The target is a ribbon-helix-helix domain-containing protein from Alphaproteobacteria.

Target sequence: MMCRILTRREHDRFLKVTRSIRIAGHSTSIRLEAAFWETLDDMATVEGVPRARLIEQLHYEAVERHGVATSLASMLRTVCLLYQQEKIRAAPSTAEAGLIRN

Starting minibinder: SKREEAIVEELIRIGADIDNTSPEELIEGLEKFAAALGDPEAESVLRRQLEKAKKGDPDEIQFLFLYVVFSVLSQ

Predicted structure:
Amino acid sequence: MMCRILTRREHDRFLKVTRSIRIAGHSTSIRLEAAFWETLDDMATVEGVPRARLIEQLHYEAVERHGVATSLASMLRTVCLLYQQEKIRAAPSTAEAGLIRN
Amino acid sequence: SKREEAIVEELIRIGADIDNTSPEELIEGLEKFAAALGDPEAESVLRRQLEKAKKGDPDEIQFLFLYVVFSVLSQ
Repeated sequence: MMCRILTRREHDRFLKVTRSIRIAGHSTSIRLEAAFWETLDDMATVEGVPRARLIEQLHYEAVERHGVATSLASMLRTVCLLYQQEKIRAAPSTAEAGLIRN
Repeated sequence: SKREEAIVEELIRIGADIDNTSPEELIEGLEKFAAALGDPEAESVLRRQLEKAKKGDPDEIQFLFLYVVFSVLSQ
């Protein structure tokens, strides 16, 4: 039952945490809720790269697609939430037989 | 369903921009989600938590919103 009561442990997950990351030679401060940092750590583990490298890569991809108008925090939150959604959707699908490559 | 998927996509969009989203917009999003649950007990619990958050610090609405988003996406 997800709608009971926000527990103390769940409250801690949504406290904001600031971390400094160097991007393109500049020190950048990023403030995100703890749950998003946990998600970025999980993504970095899956990708096999350090978290800072993952964030740098995501930043460059976002700049290439949309320019620099989008806030880094907002972009990282979007990617984290889409990643979580993708994890749930990926459960039904397995690699297709024959491993056909186009 | 398509309705559930559309509501989840809206929650994600709002949650991604949580720092720039007004408390009123967060409340509206939670009310839409509560109405779509299809479980009267769960809806009642969520509406009660929302009323409690409205009476607290401004950040409590953000906490409730993100709790709901992560709960939906962890199923």

All structures and binding effects described here are inferred by computation, and none has been measured.

The first mutant, Asp17Tyr + Phe70Leu, is made from the starting design, which is the baseline until a better one replaces it. Binder Asp17, in helix 1, only grazes target Ser74, while Phe70, in helix 4, nestles among target Phe14, Ala35, Phe36 and Leu81. Introducing the pair greatly decreases predicted affinity. No reliable bound arrangement emerges. Leucine may underfill the ring's hydrophobic site, but either edit could be responsible.

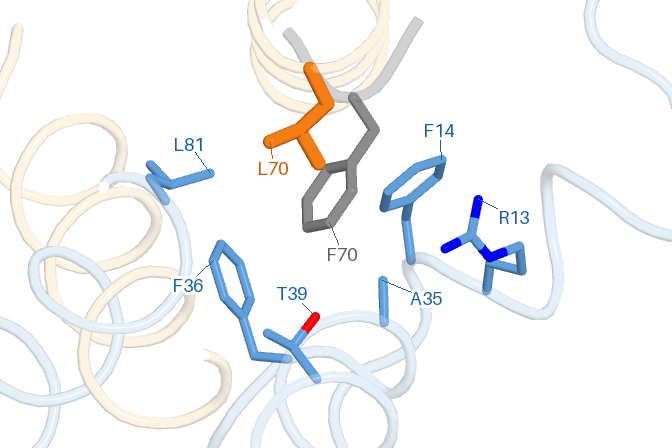
Phe70Leu overlaid on the baseline pose, with the old side chain gray, the new one orange and target residues, including Phe14, Phe36 and Leu81, blue. Here and below, any dashes link polar atoms that lie close in one sampled model; some don't hold up in repeat predictions, and the text doesn't count them.

Val8Leu + Asp19Ser alters a helix 1 valine that brushes target Gln85 and a loop aspartate that forms salt bridges with target Lys16 and Arg77, close to the like-charged Glu33. Per the model, these edits probably impair recognition severely. The binder can no longer be placed with confidence. Serine cannot replace the charge pairing, a plausible cause, although Val8Leu may contribute.

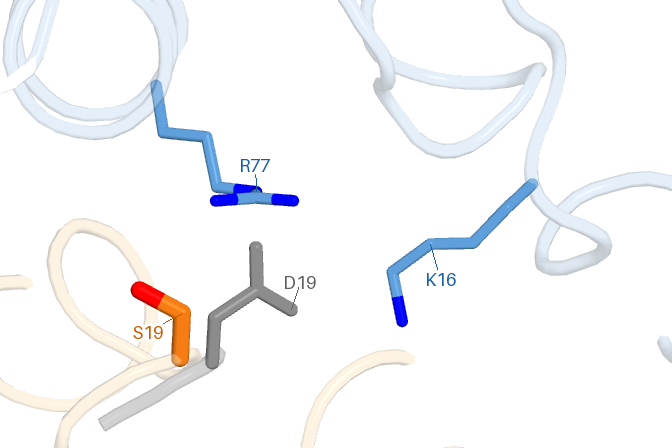
Asp19Ser overlaid on the baseline pose, beside target Lys16 and Arg77.

In Glu41Lys + Leu66Met, the helix 3 glutamate has no lasting target contact, whereas the helix 4 leucine rests against target Phe14, Glu33 and Phe36. Predicted binding after these edits is, tentatively, reduced. Lys41 also finds no steady partner. Met66 keeps both phenylalanines but loses Glu33, and binder Phe63 parts from target Leu15. Flexible methionine may fit less snugly than leucine, though the charge reversal cannot be excluded.

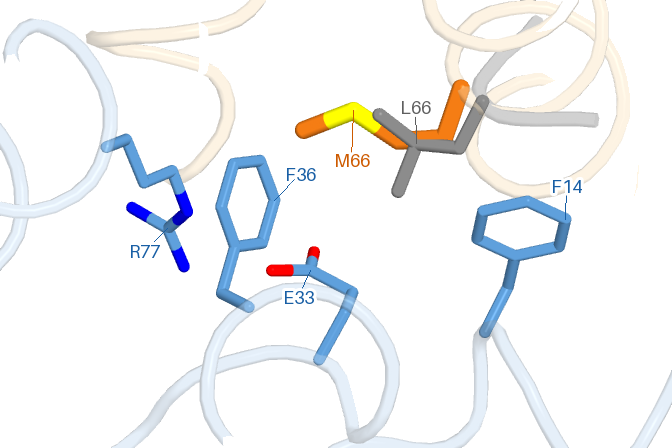
Leu66Met with target Phe14, Glu33, Phe36 and Arg77.

Leu66Val + Ser74Trp changes the same leucine along with binder Ser74, which lies at the end of helix 4 and skims target Ile88. Introduced into the baseline, the pair produces a large loss in computed binding. The complex is too uncertain for contacts to be assigned. Valine may be too short to reach the target's aromatic rings, or tryptophan too bulky for the edge of the site.

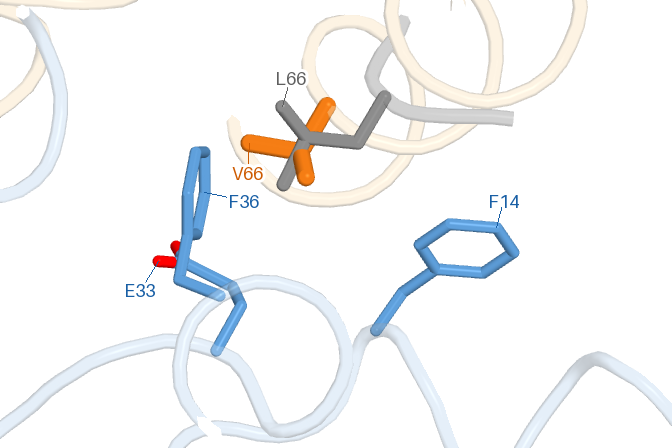
Leu66Val with target Phe14, Glu33 and Phe36.

Phe70Tyr adds a hydroxyl to the binder ring seated among target Phe14, Ala35, Phe36 and Leu81. This single edit decreases predicted affinity. Tyr70 keeps those neighbours, reaches target Gln84 and hydrogen-bonds to target Thr39, while binder Val45 loses target Cys3. Stripping water from the hydroxyl may cost more than the new bond repays, so added contacts need not mean a better interface.

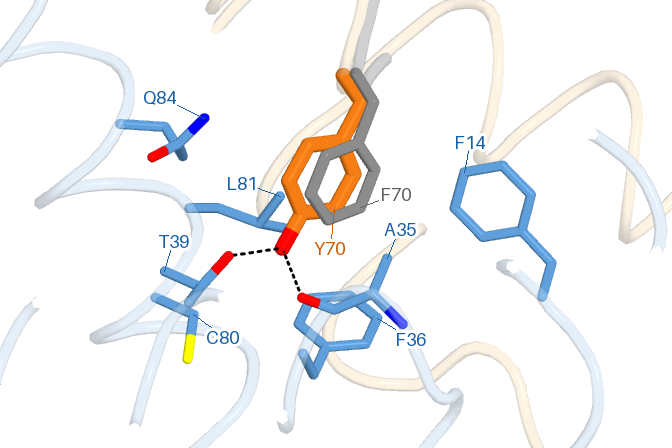
Phe70Tyr among target Phe14, Phe36, Thr39, Leu81 and Gln84.

Ala16Gly removes a methyl group near the end of binder helix 1, where alanine leans on target Arg77 and Thr78 and makes a backbone hydrogen bond to target Ser74. According to the model, the edit probably enhances recognition, and it enters the baseline. Gly16 makes only glancing contact with those residues and target Leu81, so the contacts do not explain the gain. Perhaps glycine lets the adjoining loop settle more comfortably.

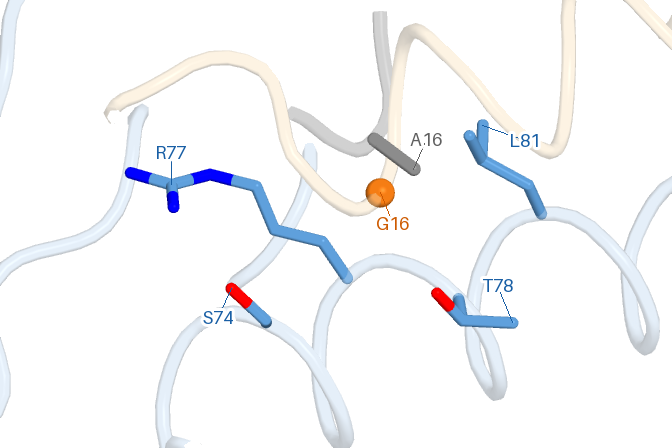
Ala16Gly opposite target Ser74, Arg77, Thr78 and Leu81.

Phe70His + Val72Ala replaces the ring in the target's hydrophobic pocket and a helix 4 valine that just reaches target Ile88. Binding after these edits is tentatively predicted to be much reduced. Of the pocket residues, His70 retains only Phe14, while Ala72 meets target Met2. The smaller, polar imidazole is probably a poor match for these nonpolar surroundings, although its effect is not isolated.

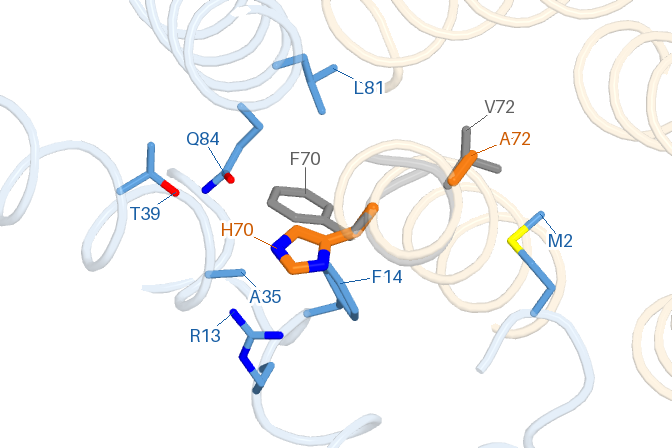
Phe70His + Val72Ala with target Met2, Phe14, Ala35 and Leu81.

Tyr67Ala + Phe70Met removes two rings from helix 4, the tyrosine lying against target Glu10 and Phe14 and the phenylalanine occupying the pocket. Placed in the baseline, these edits produce a loss in modelled binding. Ala67 keeps only target Phe14, and Met70 holds Phe14 and Phe36 but gives up Ala35 and Leu81. Thinner packing at either position could account for the decline.

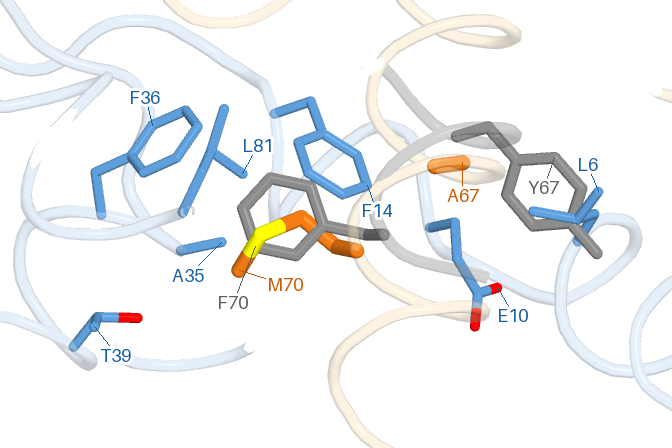
Tyr67Ala + Phe70Met with target Glu10, Phe14, Ala35, Phe36 and Leu81.

Leu66Lys puts a positive charge where the binder's leucine meets target Phe14, Glu33 and Phe36. Introducing it sharply decreases predicted affinity. Lys66 stays against Phe14 and forms a salt bridge with Glu33, but loses Phe36 and approaches the like charge of target Lys16. The ion pair apparently cannot offset that repulsion and the lost hydrophobic packing.

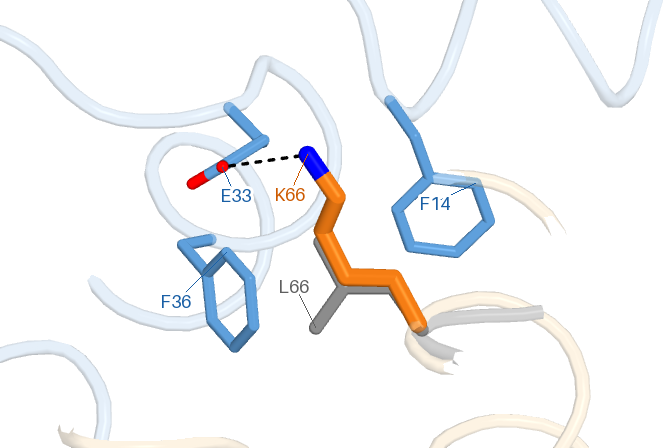
Leu66Lys beside target Phe14, Glu33 and Phe36.

Ile18Glu + Leu73Phe changes a loop isoleucine resting on target Arg77 and a helix 4 leucine touching target Leu81, Gln84 and Gln85. Per the model, recognition is probably impaired, and by a wide margin. No dependable pose remains to show why. Glutamate may sacrifice useful packing along the arginine's side chain, or the rigid phenylalanine may crowd the target helix.

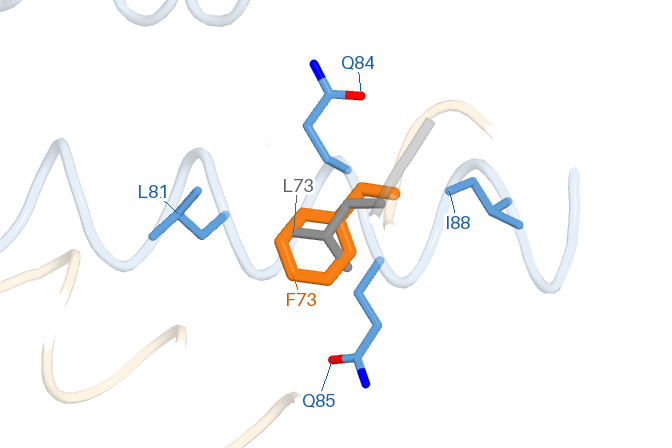
Leu73Phe with target Leu81, Gln84, Gln85 and Ile88.

Phe63Tyr modifies a helix 4 ring that contacts target His11 and Phe14. Computed binding after this edit is, tentatively, unchanged, and the baseline keeps phenylalanine. Tyr63 touches the same residues. The hydroxyl seems easier to accommodate here than at position 70, perhaps because it can remain in water.

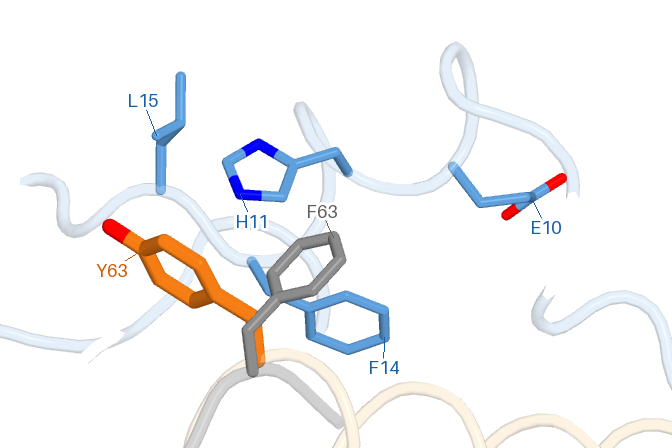
Phe63Tyr near target Glu10, His11, Phe14 and Leu15.

Phe70Leu now comes alone, replacing the ring held by target Phe14, Ala35, Phe36 and Leu81. Introduced into the baseline, it produces a loss in predicted binding. Leu70 no longer reaches Ala35, although binder Gly16 gains a backbone hydrogen bond to target Arg77. Hydrophobicity alone seems insufficient in this pocket, where a broad, flat side chain probably fills the space better.

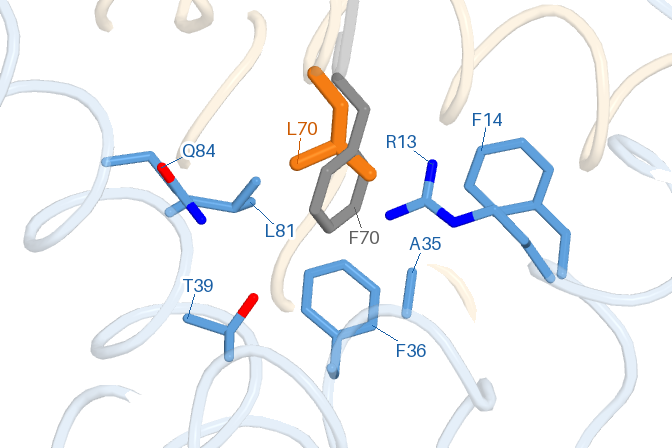
Phe70Leu among target Phe14, Ala35, Phe36 and Leu81.

Ser71His + Leu73Val alters two helix 4 residues, a serine with no persistent target contact and the leucine against target Leu81, Gln84 and Gln85. Introducing the pair increases predicted affinity, and both edits are carried forward. His71 has no steady partner, and Val73 keeps only the glutamines. Binder Gly16 gains a backbone hydrogen bond to target Ser74, while binder Ile12 loses target Gln85. The smaller valine may let the binder seat differently, but neither edit can be credited alone.

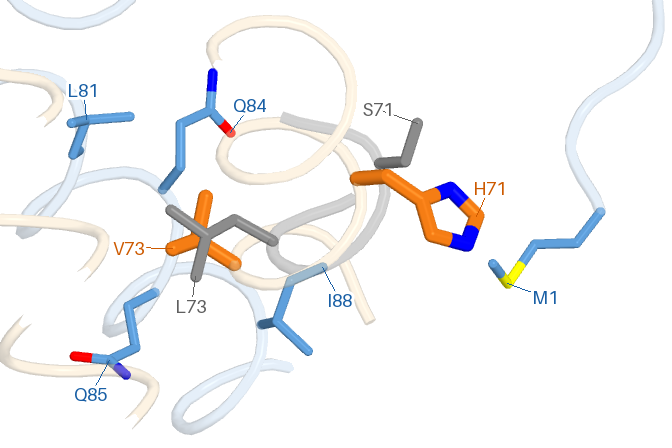
Ser71His + Leu73Val with target Met1, Leu81, Gln84, Gln85 and Ile88.

Phe63Gln + Val73Asn substitutes amides for a ring now touching target Glu10, His11 and Phe14 and for the valine against target Gln84 and Gln85. The model indicates that this probably impairs recognition. Gln63 keeps only Phe14, and Asn73 contacts target Gln85 and Ile88. The binder shifts, bringing its Phe33 and Ala42 onto target Met2 and its Val45 onto target Leu6. These contacts apparently fail to compensate for the nonpolar surface lost from helix 4.

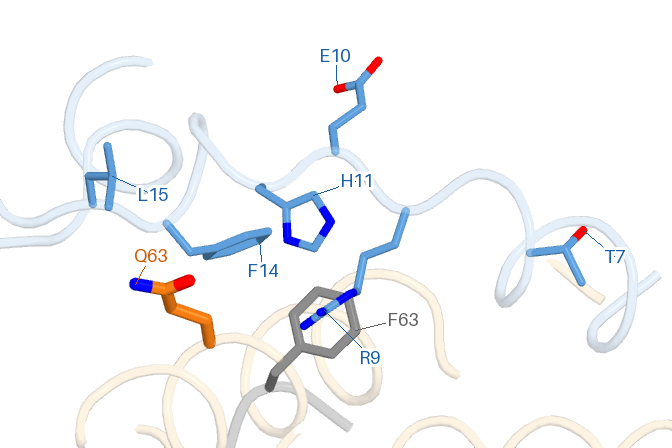
Phe63Gln near target Glu10, His11, Phe14 and Leu15.

Val45Glu + Tyr67Ala changes a helix 3 valine touching target Met2 and the tyrosine against target Glu10 and Phe14. Predicted binding afterwards appears unchanged, and neither edit is kept. Glu45 contacts target Cys3, Ala67 retains both of the tyrosine's partners, and binder Phe33 picks up target Met2. Unless Glu45 compensates, the ring at 67 is dispensable, which points to methionine as the likelier liability in Tyr67Ala + Phe70Met.

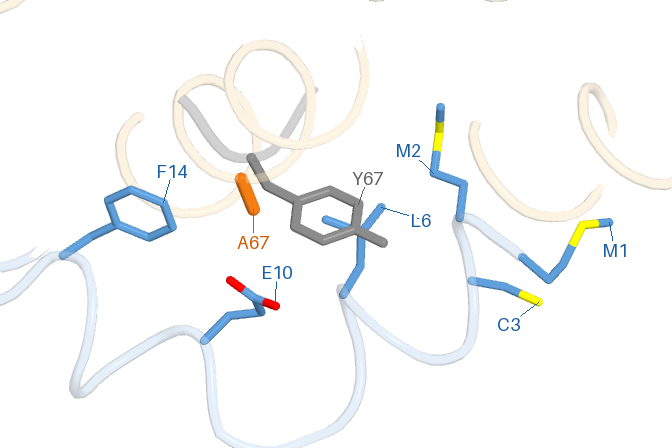
Tyr67Ala with target Leu6, Glu10 and Phe14.

Phe63Ile + Phe70Trp replaces the binder ring beside target Glu10, His11 and Phe14 and the one among target Phe14, Ala35, Phe36 and Leu81. Introduced into the baseline, the pair produces a gain in computed binding and is retained. Ile63 keeps His11 and Phe14, while Trp70 spans Phe14, Phe36 and Gln84. New hydrogen bonds join binder Glu60 to target His11, binder Ser74 to target Gln84, and the Gly16 backbone to target Arg77. The broad, mostly nonpolar indole plausibly suits the pocket, but the gain belongs to the pair.

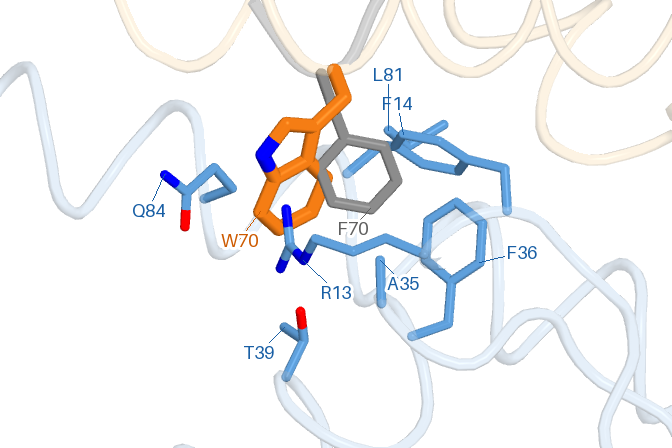
Phe70Trp among target Phe14, Phe36, Leu81 and Gln84.

The best design is therefore Ala16Gly + Phe63Ile + Phe70Trp + Ser71His + Leu73Val. It is predicted to bind far better than the starting design, with a confidently modelled interface.

Final sequence: SKREEAIVEELIRIGGDIDNTSPEELIEGLEKFAAALGDPEAESVLRRQLEKAKKGDPDEIQILFLYVVWHVVSQ

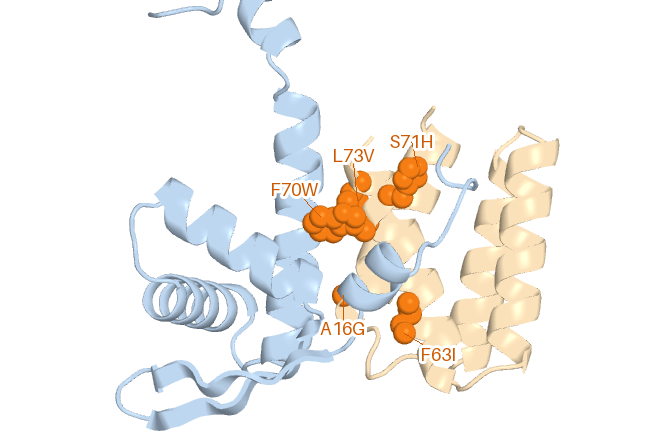
The whole final complex, with the target pale blue, the binder pale orange and side chains that differ from the start as orange spheres.

The predictions favor a binder that lays a nonpolar face of helix 4 across target Phe14, Phe36 and Leu81. Binder position 70 does best with a large hydrophobic ring, either phenylalanine or, alongside Ile63, tryptophan. Leucine and tyrosine fare worse there, as do mutants containing histidine or methionine. Position 66 favors leucine, and lysine is to be avoided despite the nearby target Glu33. Position 63 accepts phenylalanine, tyrosine or isoleucine, and position 73 suits a modest aliphatic residue, with valine favored in the company of His71. Mutants with amides at both 63 and 73, or with phenylalanine at 73, are disfavored. Binder Val69 and Ile12 cover target Leu81, though neither is varied, and Tyr67 appears replaceable.

Around this core, the predictions favor glycine at binder position 16 and, on the evidence of paired edits, keeping Ile18 against target Arg77 and Asp19 paired with target Lys16 and Arg77. Hydrogen bonds from binder Asp17, Glu60 and Ser74 to target Ser74, His11 and Gln84, respectively, complete the modelled interface. Polar groups are expected to serve best at this rim, and should not displace the hydrophobic packing at positions 66 and 70.